Mutations in a minibinder against bacterial hydantoin racemase

The surface this binder covered on bacterial hydantoin racemase was mostly helical, with nonpolar leucine and methionine side chains set among arginines, small polar residues and a few acids. The binder was an 80-residue miniprotein. Every structure and every verdict on binding here came from computation, and none from experiment.

The target sequence: MRILVTNCNTTEAMTKEIEAGARAAASPGTEILARTPGWGPESAEGWLDSFLSAAAVLDLLRGLTEDAESFDAVVLAGFGEHGREGARELLDVPVVDITEAAAHLACLLGRRYGVVTTLDRTCGLIEDSLHTAGVARNCVAVVGAGLGVLELDDERRTESALLTAARRVRDAGAEVLVLGCAGMTGLDRRISTMLDIPVVDGVAAAVRLAESLVALKLTTSRAGSYARPLEKKRTWPSG

The starting binder: GPKSAIERAQEKSEEKAKYYLEFMEDDPELRPDLLADLVESGDKVAMALVKDFYEENREGILENAPPDMAKLIEDGFDAL

A model of the two together, with the target as the first chain:
Amino acid sequence: MRILVTNCNTTEAMTKEIEAGARAAASPGTEILARTPGWGPESAEGWLDSFLSAAAVLDLLRGLTEDAESFDAVVLAGFGEHGREGARELLDVPVVDITEAAAHLACLLGRRYGVVTTLDRTCGLIEDSLHTAGVARNCVAVVGAGLGVLELDDERRTESALLTAARRVRDAGAEVLVLGCAGMTGLDRRISTMLDIPVVDGVAAAVRLAESLVALKLTTSRAGSYARPLEKKRTWPSG
Amino acid sequence: GPKSAIERAQEKSEEKAKYYLEFMEDDPELRPDLLADLVESGDKVAMALVKDFYEENREGILENAPPDMAKLIEDGFDAL
Repeated sequence: MRILVTNCNTTEAMTKEIEAGARAAASPGTEILARTPGWGPESAEGWLDSFLSAAAVLDLLRGLTEDAESFDAVVLAGFGEHGREGARELLDVPVVDITEAAAHLACLLGRRYGVVTTLDRTCGLIEDSLHTAGVARNCVAVVGAGLGVLELDDERRTESALLTAARRVRDAGAEVLVLGCAGMTGLDRRISTMLDIPVVDGVAAAVRLAESLVALKLTTSRAGSYARPLEKKRTWPSG
Repeated sequence: GPKSAIERAQEKSEEKAKYYLEFMEDDPELRPDLLADLVESGDKVAMALVKDFYEENREGILENAPPDMAKLIEDGFDAL
């Protein structure tokens, strides 16, 4: 099968990290197609960025369907909300985002989970996405790692800050952790081993759930909320 | 052959100690918060494996820790 994995921002280096994580998680014979939006924010750091990012992701997906590029499922690799609901209206294949996927898997592993993200200011966005997905009741905390600009340039310092935030979430009563950072190789295993609790990587979770939906021959329902968009003129930045 | 449950548990503790050392050795402040976490976990195998690091860096670790944390760390490794 072929799974399209889209970044929510325009940073190609992050798309490459997401791609590597997705390929590591994918079953044998699953082909990963990674894409970067052609416009939008270079990082998703709040509500303004979330709305622009969602539009850019939907514009990308629309363009790919018009170019007759074939894929069996879509993974949205942005933590929070970056066009998930609109992509389900637009596409005939399953759509899974990394926030929803990781939270649903975490709910199979423990009664309470918590989320660690890199940027403090995105916690509200993530909480709202979990609420929309119907899994917020089981979330005890969403904690940012408190990273500054200099710390984002240092992979080891970034991982250390994420570990500190993970310990805070566990101490808040989380029995399972969700890492809200895409493409950090092996960090989930290291934190899980150190803290003695399961850690769910969002990209890995979404890829595996997307594969499961494809293998079960399941796709988005058209019976209500995700009915196809009505035909009308829409102005798209990419044309 | 298949590894026993005891062998698997010891290997997990060894892997845990390796990860703790990696984070602590790379940080100029030596991460006394991680040592306190390891003490609170009760994993005596992992604590024994990091004990040399703790003793080699004792003054720096205890100076970088709040008093409660410093006492927790010191008491935990002294009881080992």

In what follows, residues numbered up to 80 are the binder's, and those from 156 upward are the target's. At the start, the binder's first helix set K12 and K16 against D196, and E15 against R189. Further along, Y19, Y20 and F23 gathered around M194, and D26 met R156. From the second helix, R31 hydrogen-bonded to S160 and T164, L34 lay against L163 and R167, D33 paired with R167, and D37 paired with R167 and R170. Each mutant was made from the working design, meaning the best so far, and compared with it.

1. F23W/D27H ranked about level with the start. On the first helix, tryptophan kept the phenylalanine's contacts with E159, L163 and M194, and exchanged S160 for L187. In the following loop, H27 rested against R156 and S160, where the aspartate had only grazed S160. The site appeared to have room for a larger aromatic ring, at least alongside H27, but the start remained the working design.

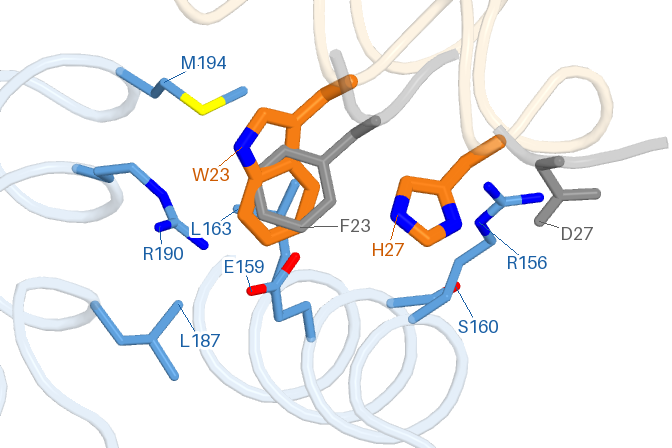
F23W/D27H is shown with old side chains in gray, new ones in orange, and target residues, including R156, S160, L163 and M194, in blue. The close-ups each come from a single predicted structure, whose polar contacts are dashed; the text counts only contacts that most of the models share.

2. Y20T/P67E was predicted to diminish binding. Y20 had lain against M194 and hydrogen-bonded to its backbone, whereas the short threonine hardly reached it. Position 67, on the fourth helix, had no lasting contact with the target in either form. Losing the tyrosine seemed the likelier cause, although replacing a proline could also have affected the fold. Neither mutation was kept.

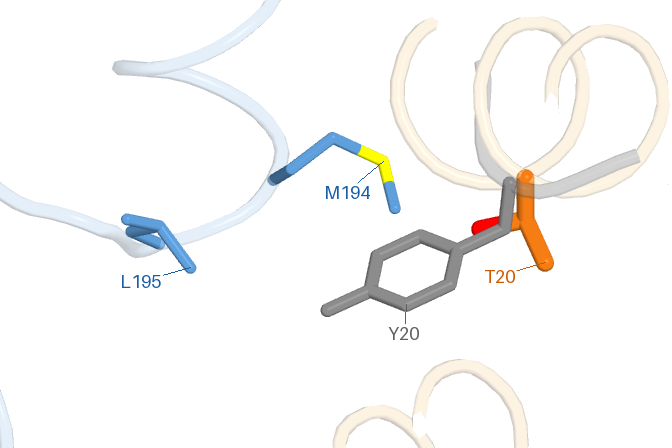
Y20T is shown beside target residues M194 and L195.

3. K16R/D37G ranked better and became the working design. Arginine preserved the lysine's salt bridge to D196 and added a hydrogen bond to the backbone of T193. Glycine, on the second helix, gave up the salt bridges to R167 and R170. Meanwhile R31 lost its hydrogen bonds but no longer sat near the like-charged R167. The new backbone bond or the relief of that repulsion may have outweighed the losses.

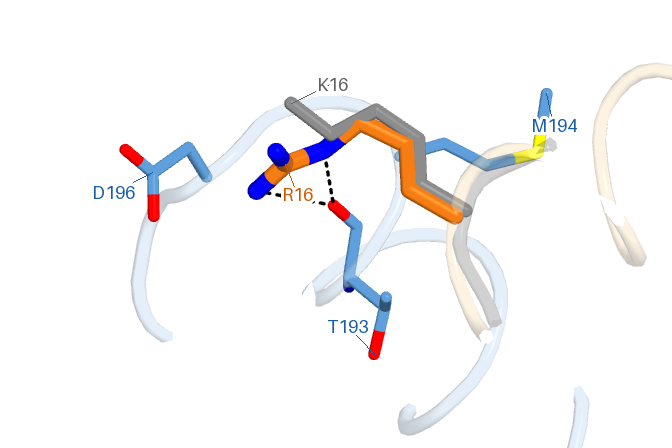
K16R appears with target residues T193, M194 and D196.

4. F23Q/D33Y was predicted to be severely damaging and was dropped. The mutant could not be placed reliably on the target, so only the old contacts offered clues. F23 had nestled among E159, S160, L163 and M194, and D33 had shared a backbone hydrogen bond with R167. Polar glutamine probably covered the leucine and methionine poorly, while tyrosine removed a negative charge beside an arginine.

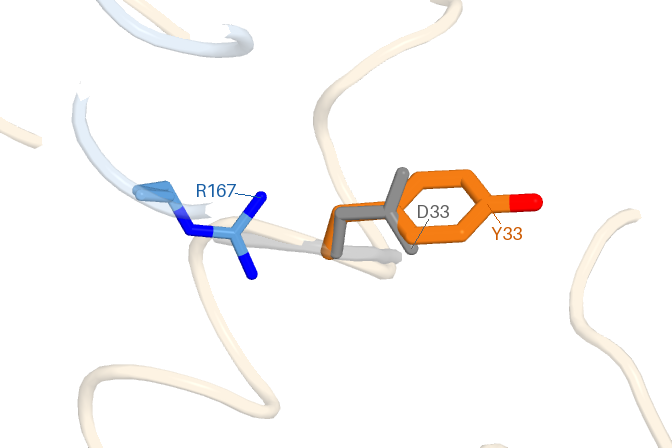
D33Y is overlaid on the earlier design's pose, next to the target's R167.

5. K12H/E15T/Y19E ranked far worse, and the working design stood. No dependable binding arrangement emerged. Along the first helix, the mutations replaced the partners of D196 and R189, together with the ring that had covered R190, T193 and M194. A glutamate near R190 might look attractive, but it could hardly supply a tyrosine's broad face. The loss could not be assigned to any one change.

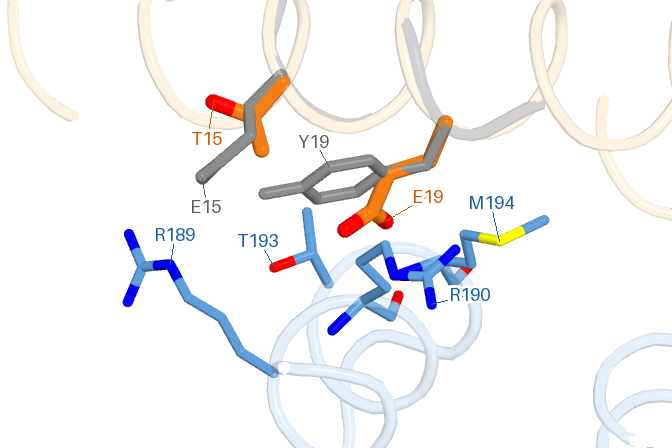
Y19E and E15T are superimposed on the earlier pose, with target residues R189, R190, T193 and M194.

6. E15R/D33V/L34F was predicted to diminish binding sharply and was set aside. Its position on the target was uncertain. Judging from the working design, R15 put a positive charge where glutamate had paired with R189, and V33 removed an acid beside R167. F34 brought a rigid ring to where leucine had fitted against L163, R167 and M194. Both charge and shape may have contributed.

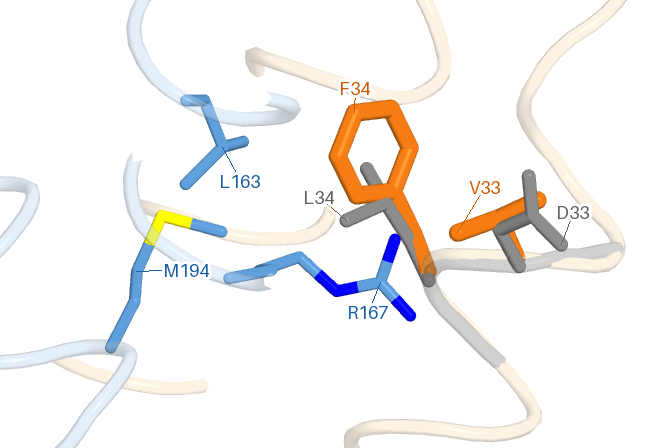
L34F and D33V are placed on the earlier pose, near target residues L163, R167 and M194.

7. Y20G/F23L ranked much worse and went no further. The modelled complex was unreliable, but both mutations took away aromatic rings that had touched M194. Glycine left no side chain to reach that residue or its backbone, and it also tends to loosen helices. Leucine stayed nonpolar but offered less surface than phenylalanine.

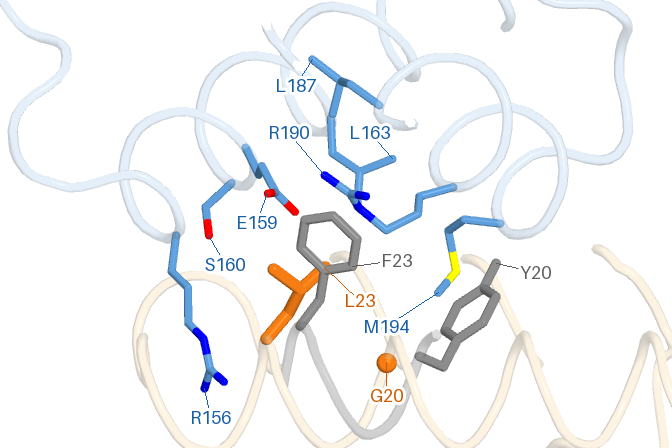
F23L and Y20G are shown with target residues including E159, L163 and M194.

8. K12R/E15L/G37D was predicted to boost binding, and all three mutations entered the working design. The restored D37 again formed salt bridges with R167 and R170. On the first helix, the bridges from position 12 to D196 and from position 15 to R189 disappeared, and R12 and L15 merely brushed T193. An acid facing neighboring arginines was a plausible source of the gain, though it was not tested alone.

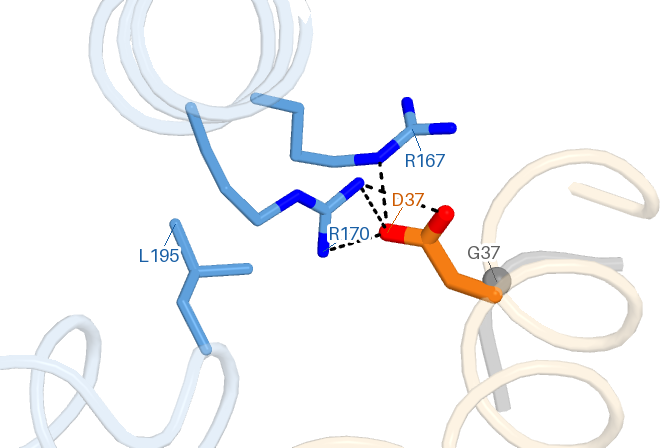
G37D is drawn with target residues R167, R170 and L195.

9. R16L/F23S ranked far worse than this new working design and was discarded. It yielded no trustworthy complex. Leucine could reproduce neither the arginine's salt bridge to D196 nor its side-chain hydrogen bonding. Small, polar serine would presumably have left bare much of the surface that F23 had covered on E159, L163 and M194.

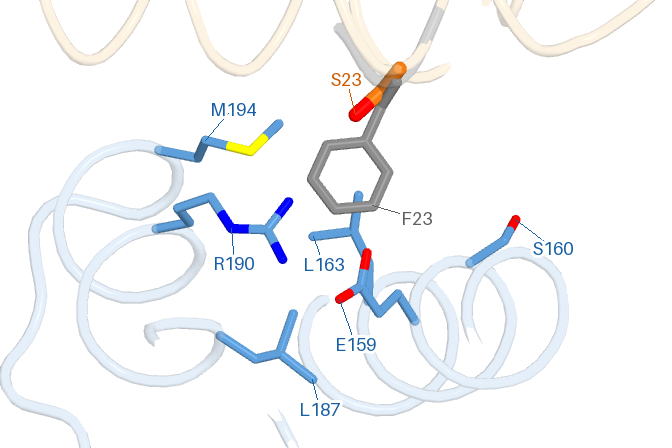
F23S is overlaid on the earlier pose, among target residues including E159, L163 and M194.

10. For Y19G/F23H/L34E, the prediction was heavy damage to binding, and nothing was carried forward. The binder found no well-defined position. Y19 had covered R190, T193 and M194, F23 had spanned E159, L163 and M194, and L34 had met L163 and R167. Removing one ring, making another polar and adding a charge beside L163 probably disrupted the nonpolar center of the interface.

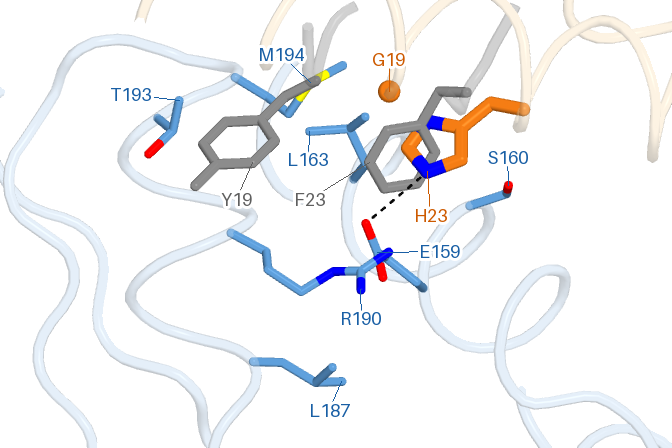
F23H and Y19G appear with target residues including L163, R190, T193 and M194.

11. D26H/L34F ranked worse and was not retained. At the end of the first helix, histidine kept the contact with R156 and added a hydrogen bond to it. F34 still touched L163 but lost R167, and the neighboring D33 lost its salt bridge to that arginine. The bulkier ring may have disturbed the fit around R167, although a cost from removing the acid at 26 could not be excluded.

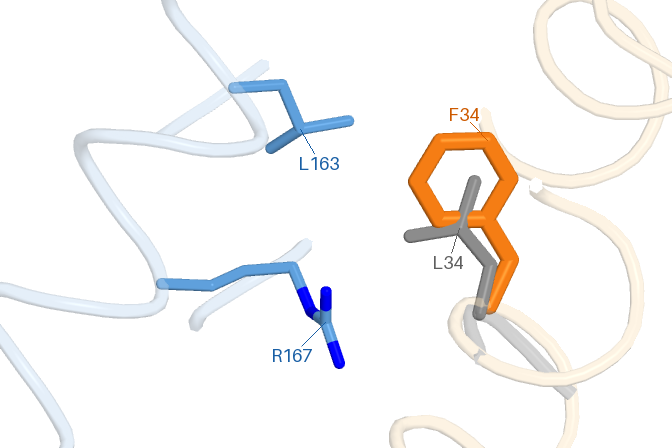
L34F is shown with target residues L163 and R167.

12. E22F/L34K was predicted to diminish binding greatly, leaving the working design unchanged. The mutant's contacts could not be read with confidence. E22, on the first helix, had only skimmed R190, whereas L34 had sat against L163 and R167. Lysine there would bring a positive charge next to both a nonpolar side chain and an arginine, which made it the stronger suspect.

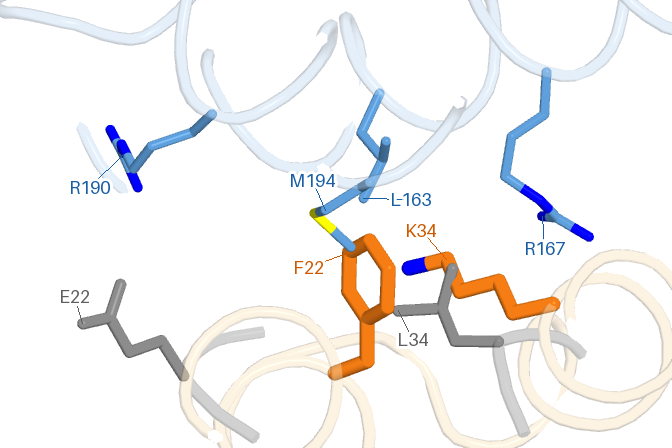
L34K and E22F are superimposed on the earlier pose, with target residues L163, R167, R190 and M194.

13. I6A/R16K was predicted to be advantageous and was adopted as the working design. Position 6, early in the first helix, made no persistent target contact before or after. The returning lysine kept the salt bridge to D196 and leaned on T193 without the arginine's backbone hydrogen bond. Elsewhere, D27 and L30 settled against S160, and L34 exchanged R167 for M194. The binder may have seated itself differently, but contacts at the mutated positions did not explain the gain.

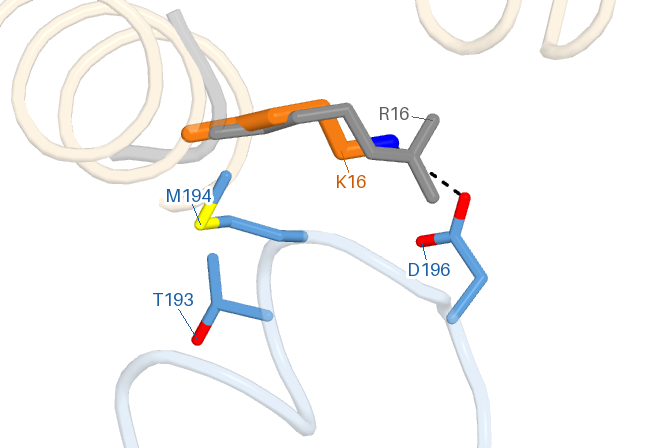
R16K is drawn beside target residues T193, M194 and D196.

14. Y20L/F23Y ranked far worse and was rejected. Leucine still touched M194 but could not hydrogen-bond to its backbone. Y23 kept E159, L163 and M194 and lost S160, as did D27 and L30. New polar contacts from E22 and R31 did not compensate. In effect, a hydroxyl left a position where it had a partner, and another appeared where it may have been costly to bury.

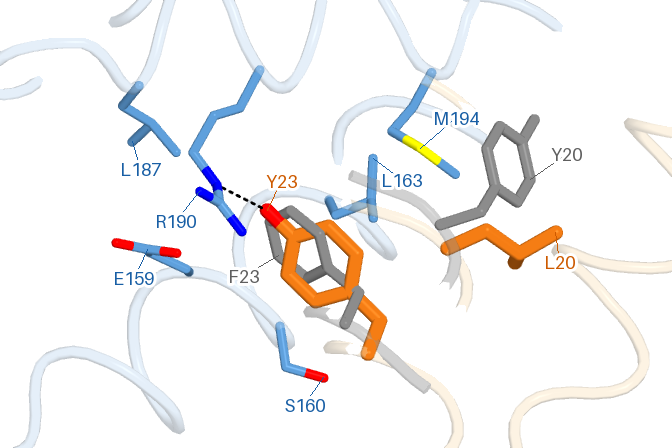
F23Y and Y20L are shown with target residues including E159, S160, L163 and M194.

15. F23L/D33Q was predicted to be strongly damaging, so the working design held. Leucine retained only M194 from the phenylalanine's footprint. Glutamine stayed against R167 but lost the salt bridge and backbone hydrogen bond, and L34 came away from L163 and M194. Nonpolar contact and charge pairing seemed to have weakened together, despite a new salt bridge from E22 to R190.

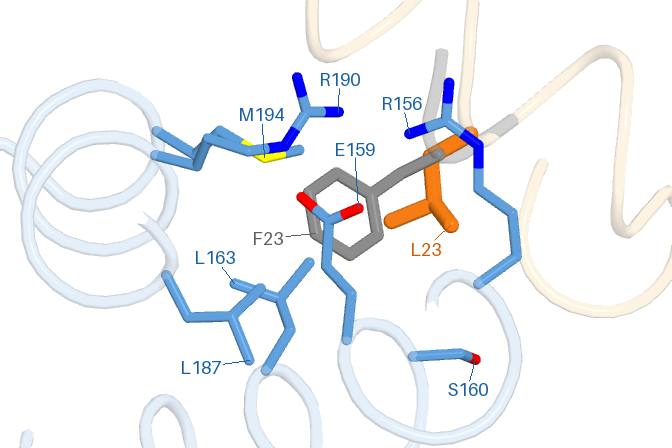
F23L appears among target residues including E159, S160, L163 and M194.

16. F23V/D27N ranked worse and was not taken up. Valine, like leucine, reached only M194, which probably explained the decline. In the loop, N27 hydrogen-bonded to S160 where aspartate had simply rested against it, and E22 again paired with R190. The setback was milder than for F23L/D33Q, but the different accompanying mutations prevented a direct comparison of valine with leucine.

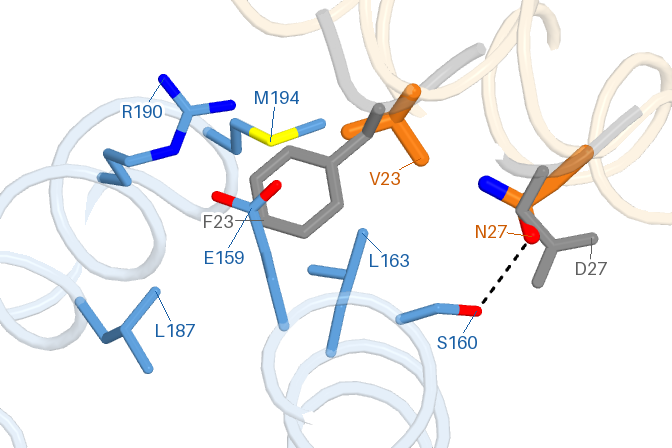
F23V/D27N is drawn with target residues including S160, L163, R190 and M194.

17. K16Y/F23I was predicted to diminish binding steeply, and neither mutation was kept. No convincing placement on the target was found. Tyrosine removed the positive charge that had paired with D196, and the branched isoleucine probably could not stretch from E159 and S160 to L163 and M194 as the flat ring had. Either change could have contributed.

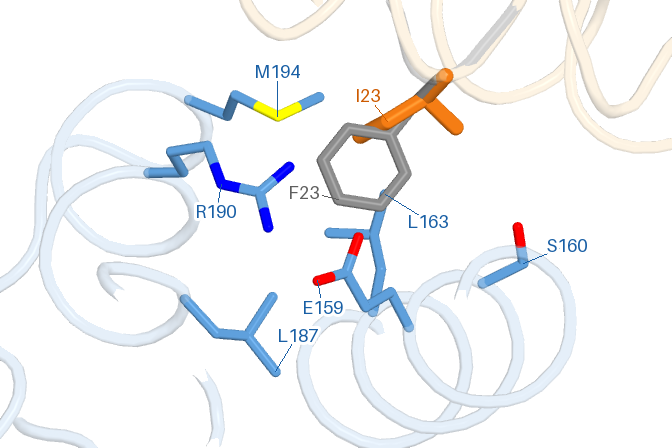
F23I is placed on the earlier pose, with target residues including E159, S160, L163 and M194.

The best design overall was mutant 13, which ranked far better than the start and had a confidently predicted interface. Because positions 16 and 37 had returned to their starting residues, its net change was I6A/K12R/E15L. None of those three residues held a steady contact with the target, so direct contacts left their contribution unexplained.

The final sequence: GPKSAAERAQERSELKAKYYLEFMEDDPELRPDLLADLVESGDKVAMALVKDFYEENREGILENAPPDMAKLIEDGFDAL

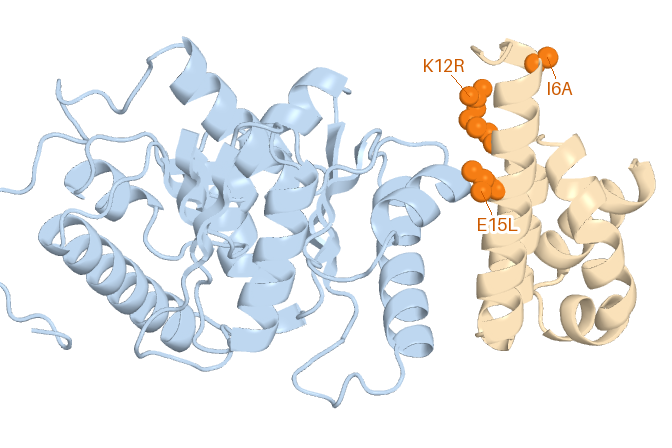
The whole final complex is shown with the target in pale blue, the binder in pale orange and the I6A/K12R/E15L side chains as orange spheres.

So what did this target want from a binder? At the center, the predictions favored nonpolar cover for L163 and M194. That meant phenylalanine at 23, with tryptophan tolerated alongside D27H, and leucine at 34. It also meant a tyrosine at 19 lying across R190, T193 and M194, and another at 20 reaching the backbone of M194. Around that center they favored complementary charges: a lysine or arginine at 16 for D196, and aspartates at 26, 33 and 37 for R156, R167 and R170, although one improved mutant lacked D37. Salt bridges from positions 12 and 15 were dispensable.

Since every mutant combined mutations, the warnings remained inferences. The predictions disfavored mutants with aliphatic or polar residues at 23, even tyrosine, and those that removed the ring at 19 or 20. They also disfavored those that put a charge or a bulky ring at 34, or gave up the acid at 33 or the positive charge at 16.